# A helical minibinder against a Sphingomonas DUF2939 protein

The starting design was an 88-residue minibinder with three helices, set against a mostly helical surface of a DUF2939 domain-containing protein from Sphingomonas.

Target sequence: MRKGWTIASGAALALFALAYGASPYVAVRGFVAAARQGDAEKLRGAVDFPAVRADLKPQVAAAVTTRMQRDPQMRGNPFAGLGAILMPSILDRMIDSVVTPEGIAALVRAGKVGHAETESAAPRRVDYDFHYIALNRFDVALRRQGAAGDPVTLVFQRRGLFAWKLVRIALPQSSLIGPAEAPPAS

Starting binder: QLRKLIYNIFKTNVEDVVMEKMKKLNSDGGGEELAELFPPALEASVKVYPAPQENPDLSEVFKVFIDLLFLMFSLAHEFYEERKRRRR

This is the structural model for those sequences.
Amino acid sequence: MRKGWTIASGAALALFALAYGASPYVAVRGFVAAARQGDAEKLRGAVDFPAVRADLKPQVAAAVTTRMQRDPQMRGNPFAGLGAILMPSILDRMIDSVVTPEGIAALVRAGKVGHAETESAAPRRVDYDFHYIALNRFDVALRRQGAAGDPVTLVFQRRGLFAWKLVRIALPQSSLIGPAEAPPAS
Amino acid sequence: QLRKLIYNIFKTNVEDVVMEKMKKLNSDGGGEELAELFPPALEASVKVYPAPQENPDLSEVFKVFIDLLFLMFSLAHEFYEERKRRRR
Repeated sequence: MRKGWTIASGAALALFALAYGASPYVAVRGFVAAARQGDAEKLRGAVDFPAVRADLKPQVAAAVTTRMQRDPQMRGNPFAGLGAILMPSILDRMIDSVVTPEGIAALVRAGKVGHAETESAAPRRVDYDFHYIALNRFDVALRRQGAAGDPVTLVFQRRGLFAWKLVRIALPQSSLIGPAEAPPAS
Repeated sequence: QLRKLIYNIFKTNVEDVVMEKMKKLNSDGGGEELAELFPPALEASVKVYPAPQENPDLSEVFKVFIDLLFLMFSLAHEFYEERKRRRR
């Protein structure tokens, strides 16, 4: 009786530890499935949209600032001052419109239609790199095969013993800015 | 479909913000003159910019928005220079 109870308790602890440690992988698979389906309701449960929007805004704003500083025609443009005033507000509005359960679902469904029309050609594969950064933070780097750029990083945060939500999307600045401006070879 | 969706989001959000901010700047009078150039520049930008290819990730979607913004300001500047040239 006591030895059987001790073995059952040990098995329960092992199962708990496995479920606790494996929970972010399950959450990522659930997010990917919801994203592929364009399922706004499942995305609402898997993603902390206010956190993602708050994190994206400075990333996009930094890219815009860098591009403005690199573009000499914007310096001589009488609209450059208006751009500095208007662009942050325009970008905030666009992020707030796009980064919603319905907005992301719509983008995914529109992309799937385009993908289906060319699926027989040469579908692009995406590589996943998983990183357990801390007990409450799990990062997923997404890299399209053949792409030279840095990956898009999804940051998940633990919101319960086995529950996780996407809270940050780290966009590579090189993708938002584009290639460094250089004079073309003569 | 993706092309149309992205462009509609851009047009909707740019138009709203430009009109809102131009009301604030219009107290000087100069903002109203410049604001008149944004609607045609916006329309031209949407027509000229090539659509993103298939299966863009989110970074590519945001890059398209940024590219359209810069194109709109560049075209507004070209319209301003054309208007100034015609007045001489």

Binder helix 3 laid F62, F65, I66, L69, F70 and F73 along a hydrophobic stretch of the target that included V60, V64, M87, M94 and I95. Helix 1 ran alongside, its D16 and E20 forming salt bridges with target R93, while helix 2 covered target F79 and L82. All structures and outcomes here were computed, and none was tested experimentally.

## The L82 patch and the hydrophobic center of the target

The first mutant was M22->F, at a helix 1 methionine that rested on target L82. The mutation was predicted to be affinity-reducing. The phenylalanine reached both L82 and L86 of the target, but other contacts shifted: binder L34 left target L82, for instance, and binder F73 left target M74. The rigid ring may have disturbed packing that a flexible methionine allowed.

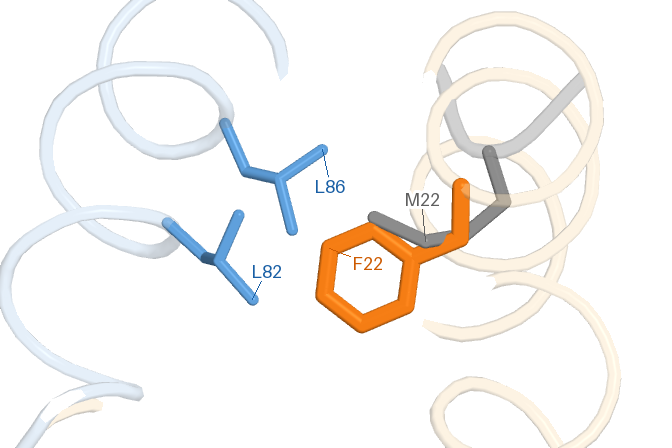
M22->F beside target L82 and L86, with the old side chain in gray, the new one in orange and target residues in blue. Here and below, any dashes link polar atoms that lie close in one sampled model; the discussion ignores those that don't recur across predictions.

Next came K21->R/F38->Y/F62->V. In the binder, K21 lay against target L86 and hydrogen-bonded to S89, F38 on helix 2 covered target F79 and L82, and F62 sat among target L56, V60 and I95. The substitutions sharply reduced predicted affinity. The mutant could not be placed reliably, so its contacts were unknown. Valine may have left the F62 pocket underfilled, though the other mutations could also have contributed.

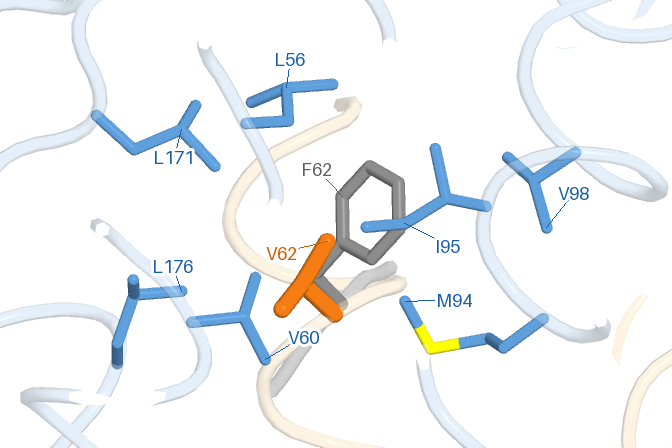
F62->V among target L56, V60, I95 and neighboring residues.

K21->R/E60->I/F62->V repeated two of those mutations, left F38 alone and replaced the helix 3 glutamate that paired with target R144. In silico, affinity fell far below that of the running best, and no dependable binding mode emerged. F38->Y was therefore not needed for a collapse, but the shared mutations and the removal of the salt bridge could not be weighed separately.

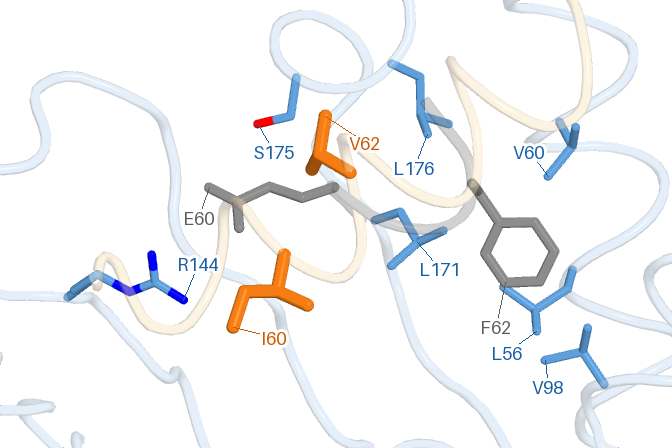
F62->V and E60->I overlaid on the earlier pose, near target L56, V60 and R144.

D57->E/L58->K/I66->L involved helix 3 and the loop before it. Binder D57 grazed target R144 and V152, L58 leaned on target I169, and I66 fitted between target V60, V64, R67 and L176. This set was computed to be strongly affinity-reducing, with no trustworthy complex to inspect. Lysine put a charge at a hydrophobic contact, a plausible cost, and leucine's different branching may also have mattered.

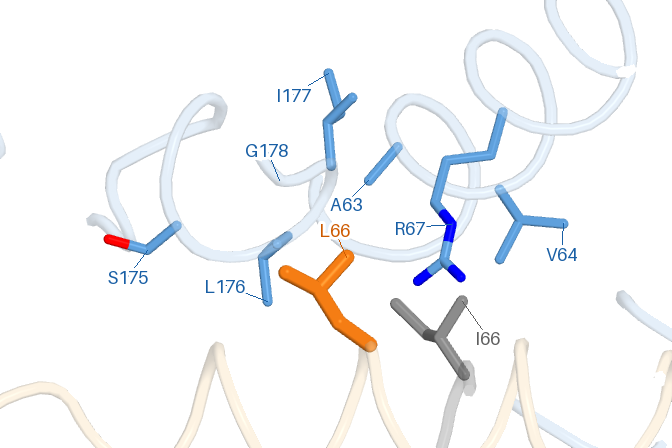
I66->L overlaid on the earlier pose, near target V64, R67 and L176.

In V18->G/E60->L/F70->I, the original V18 on helix 1 only brushed target L86, E60 paired with target R144, and F70 was surrounded by target V64, R67, M68, M74 and M87. The substitutions greatly reduced modelled affinity and left the binder's position uncertain. Isoleucine probably could not span the ring's site, although glycine can also destabilize a helix and leucine cannot form a salt bridge.

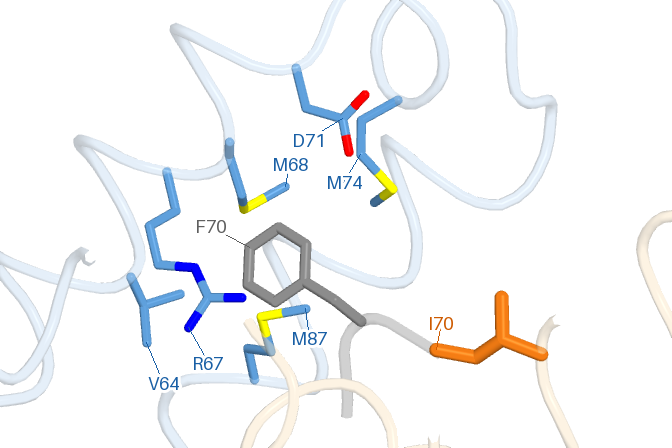
F70->I overlaid on the earlier pose, among target V64, R67, M68, M74 and M87.

## The edges near target F79 and A110

M22->H/E54->N/H77->F changed the binder methionine on target L82, a loop glutamate just within reach of target H115, and a helix 3 histidine against target N77 and P78. Computed affinity declined steeply relative to the running best. Without a credible arrangement, the cause stayed open, though a polar ring at position 22 may have suited target L82 poorly.

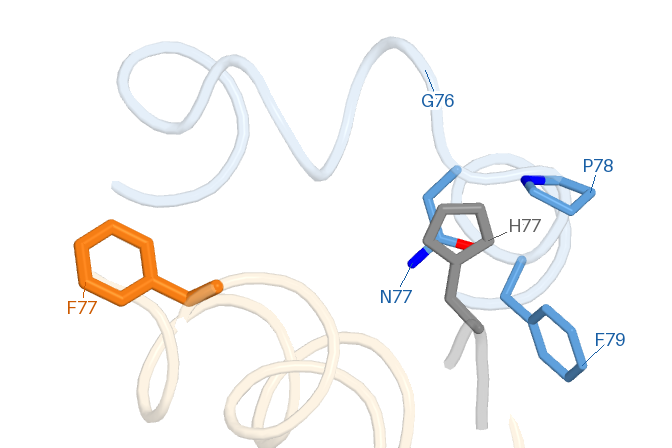
H77->F overlaid on the earlier pose, beside target N77, P78 and F79.

Q1->N shortened the binder's first residue, which had only glancing contact with target A110 and V113. The prediction marked it as affinity-reducing. Asparagine still brushed A110, and far away binder F73 lost target L86. These small changes did not explain the result.

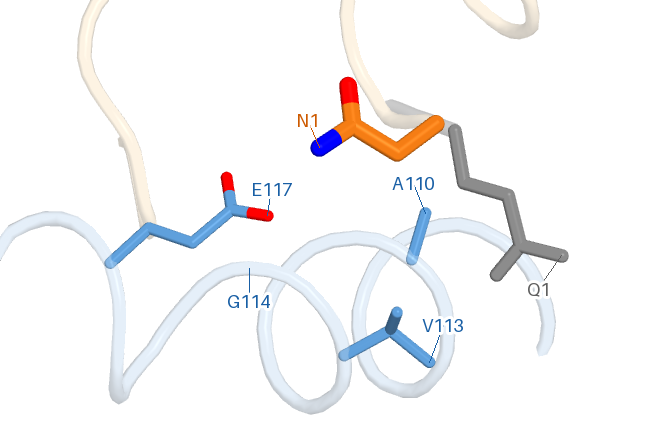
Q1->N near target A110, V113, G114 and E117.

F73->Y added a hydroxyl to a helix 3 residue that touched target M74, F79, G83, L86 and M87 and made a backbone hydrogen bond with N77. The substitution was about neutral for predicted affinity and was not kept. Tyrosine hydrogen-bonded to the backbone of target F79 and A80 but gave up L86, while binder F38, F62 and I66 each lost some packing. The gains and losses may have cancelled.

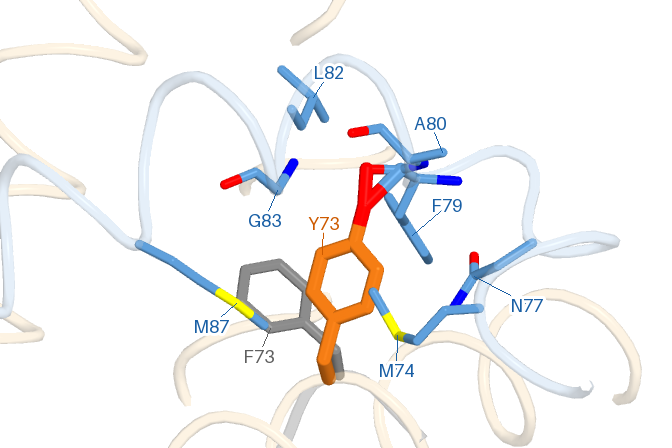
F73->Y among target M74, N77, F79, A80 and M87.

## Binder helix 3 and the loop leading into it

L37->M/D57->W/E60->Y altered a helix 2 leucine on target F79, the loop aspartate near target R144 and V152, and the glutamate paired with R144. In silico, affinity dropped far below the running best, and the complex could not be modelled with confidence. Trading two acids for bulky aromatics beside an arginine was a likely contributor. Like the earlier E60 replacements, however, this one came with other mutations.

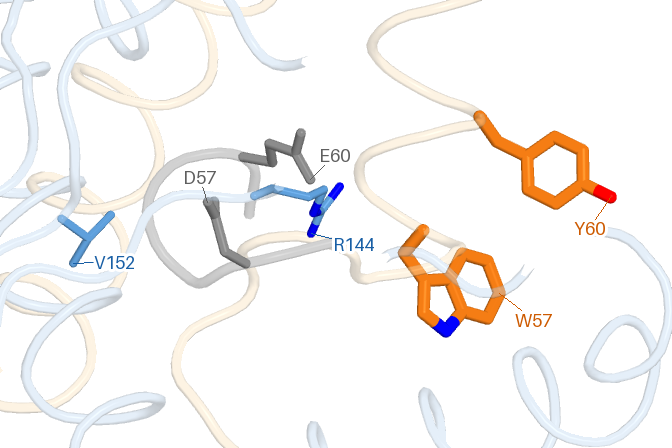
D57->W and E60->Y overlaid on the earlier pose, beside target R144 and V152.

L2->I/L25->A/F62->W combined two helix 1 mutations with a larger ring in helix 3. Binder L2 had touched target L107 and A110, L25 had skimmed target L82, and F62 had sat against target L56, V60 and I95. The combination was predicted to be roughly affinity-neutral, so the starting design remained the running best.

The isoleucine added target G111, and the alanine made no lasting contact. Tryptophan met target L56, L91, M94, I95 and V98. Binder D57 gained a salt bridge to target R144, while binder S59, F65 and I66 lost some packing. Together with the valine mutants, this suggested that position 62 needed a large hydrophobic side chain, with no evident benefit beyond phenylalanine.

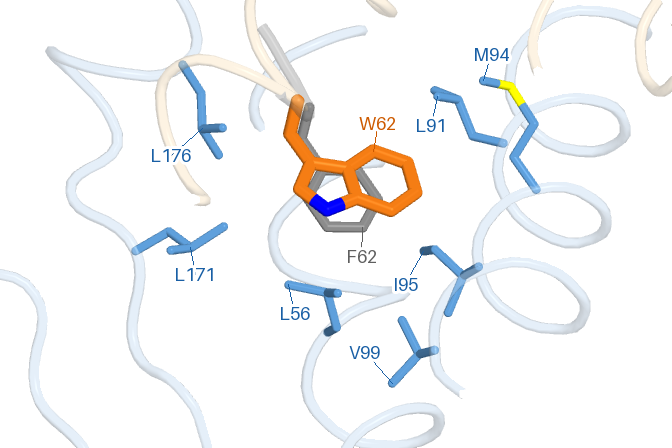
F62->W among target L56, L91, M94 and I95.

V18->I/F70->Y/Y80->D changed the binder valine near target L86, the ring in the target's V64, M68 and M87 pocket, and a late helix 3 tyrosine on target F79. The substitutions reduced expected affinity by a wide margin, leaving no reliable structure. A hydroxyl in a largely nonpolar pocket could have been costly, as could an acid in place of aromatic packing.

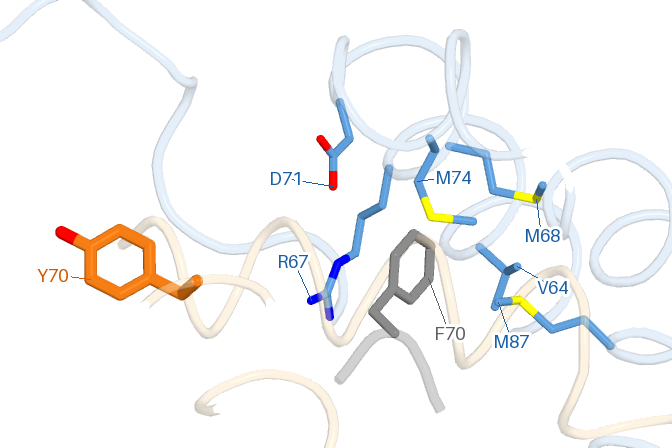
F70->Y overlaid on the earlier pose, among target V64, R67, M68, M74 and M87.

For L5->R/N55->F/F73->H, the original L5 on helix 1 lay on target A106 and L107. Binder loop residue N55 hydrogen-bonded to target H115 and made a backbone hydrogen bond with R144, while F73 filled the site around target F79 and M87. Modelled affinity declined drastically against the running best, and the placement was unresolved. Each mutation was a possible cause, since two put polar groups on hydrophobic surfaces and the other removed a hydrogen-bonding side chain.

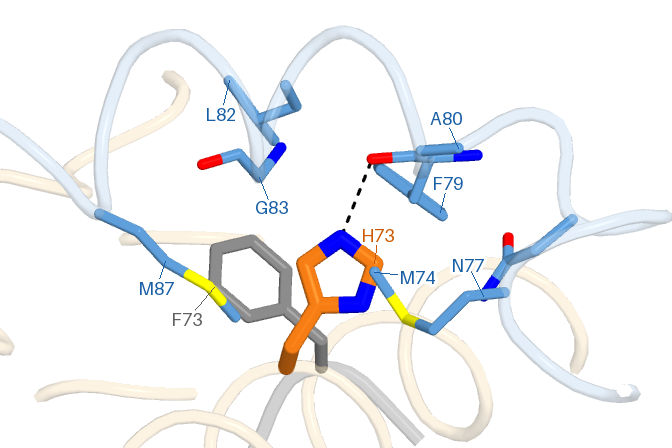
F73->H among target M74, N77, F79, G83 and M87.

E54->D/L69->T/S74->Y shortened the loop acid that grazed target H115 and changed two helix 3 residues. Binder L69 had packed against target M87, I90 and L91, whereas S74 had hardly reached target N77. The set was predicted to be affinity-enhancing and became the running best.

Tyrosine now lay on target Q73, threonine retained M87, and the aspartate had no stable partner in this model. Binder K63 gained target G178, I66 gained target L91 and F73 gained target L82. In exchange, F62 lost target V60, and F73 lost target M74 and its bond to N77. The tyrosine may have extended the interface, or the smaller threonine may have let the helix settle differently, but no mutation was tested alone.

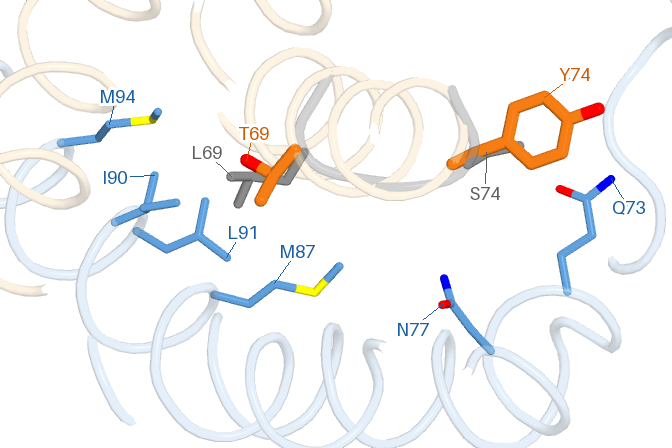
L69->T and S74->Y near target Q73, N77, M87, I90 and L91.

## Binder helices 1 and 2

On that new background, N13->A trimmed a helix 1 asparagine lying against target R93 and M94. The substitution enhanced predicted affinity and was carried forward. Alanine kept both neighbors, and binder I9, L58 and F62 gained contact with target M94, I169 and L56, respectively. Some contacts disappeared, including the backbone hydrogen bond between binder N55 and target R144. Alanine favors helices and avoids holding a polar amide against a methionine, either of which could have helped.

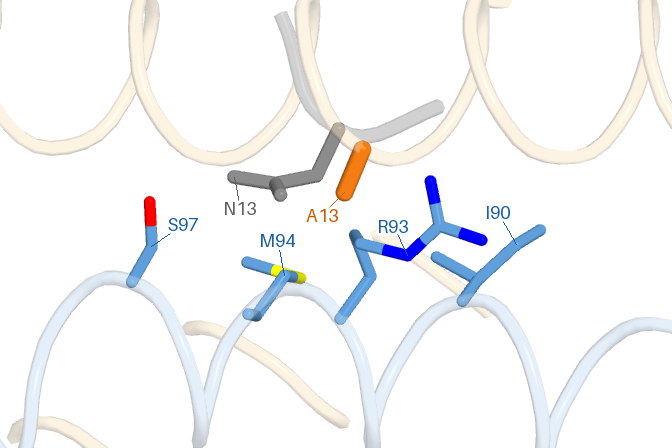
N13->A beside target I90, R93, M94 and S97.

F38->L replaced the helix 2 ring that, in the running best, touched target L82 and L86. In silico, affinity was on par with the running best, and the mutation was not kept. Leucine made no persistent target contact, binder L58 lost target I169, and binder F73 lost target L82 and I90. The contacts did not explain why this cost so little, though position 38 may simply have been peripheral.

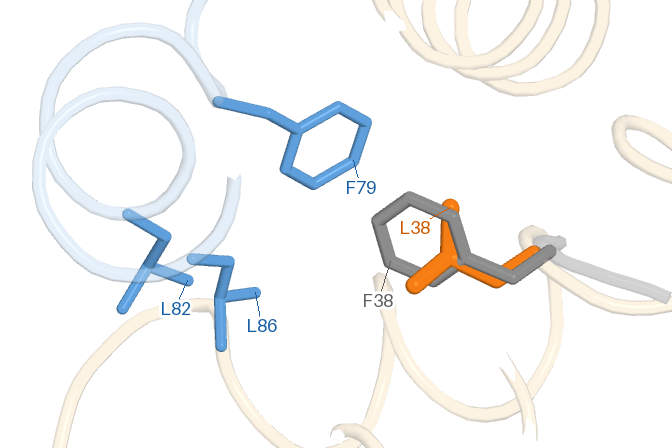
F38->L near target F79, L82 and L86.

## The whole interface

The best design overall carried N13->A/E54->D/L69->T/S74->Y. Its complex was confidently modelled, and its predicted binding was far better than that of the starting design.

Final binder: QLRKLIYNIFKTAVEDVVMEKMKKLNSDGGGEELAELFPPALEASVKVYPAPQDNPDLSEVFKVFIDLTFLMFYLAHEFYEERKRRRR

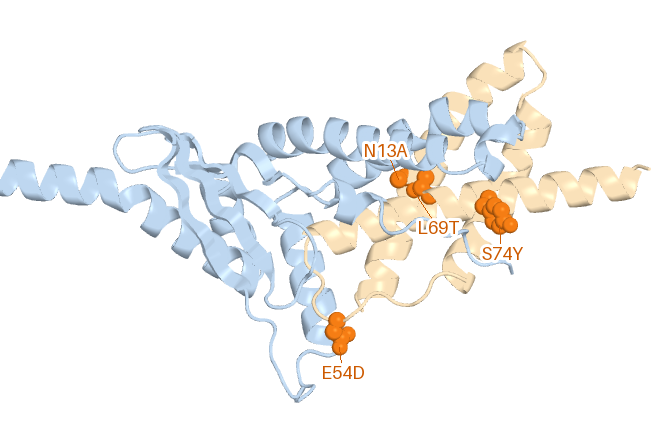
The final complex, with the target in pale blue, the binder in pale orange and the side chains from N13->A/E54->D/L69->T/S74->Y as orange spheres.

The predictions favored a hydrophobic face on binder helix 3, with large aromatics at 62, 70 and 73 supported by L58, F65 and I66. Binder L34, L37 and Y80 covered target F79. Acids bordered this core in the final model: binder D16 and E20 paired with target R93, D57 and E60 with target R144, E60 also with target R124, and D67 with target R67.

Alanine at binder position 13 was the only gain traced to a single mutation, while D54, T69 and Y74 were favored as a group. Tyrosine at 73, leucine at 38 and, in combination, tryptophan at 62 were tolerated without benefit.

The predictions disfavored M22->F and Q1->N individually. They also argued against shrinking F62, replacing F70, removing the acid at 60, or putting charges on hydrophobic contacts at binder positions 5, 58 and 80, although each of those warnings rested on mutants with several changes at once.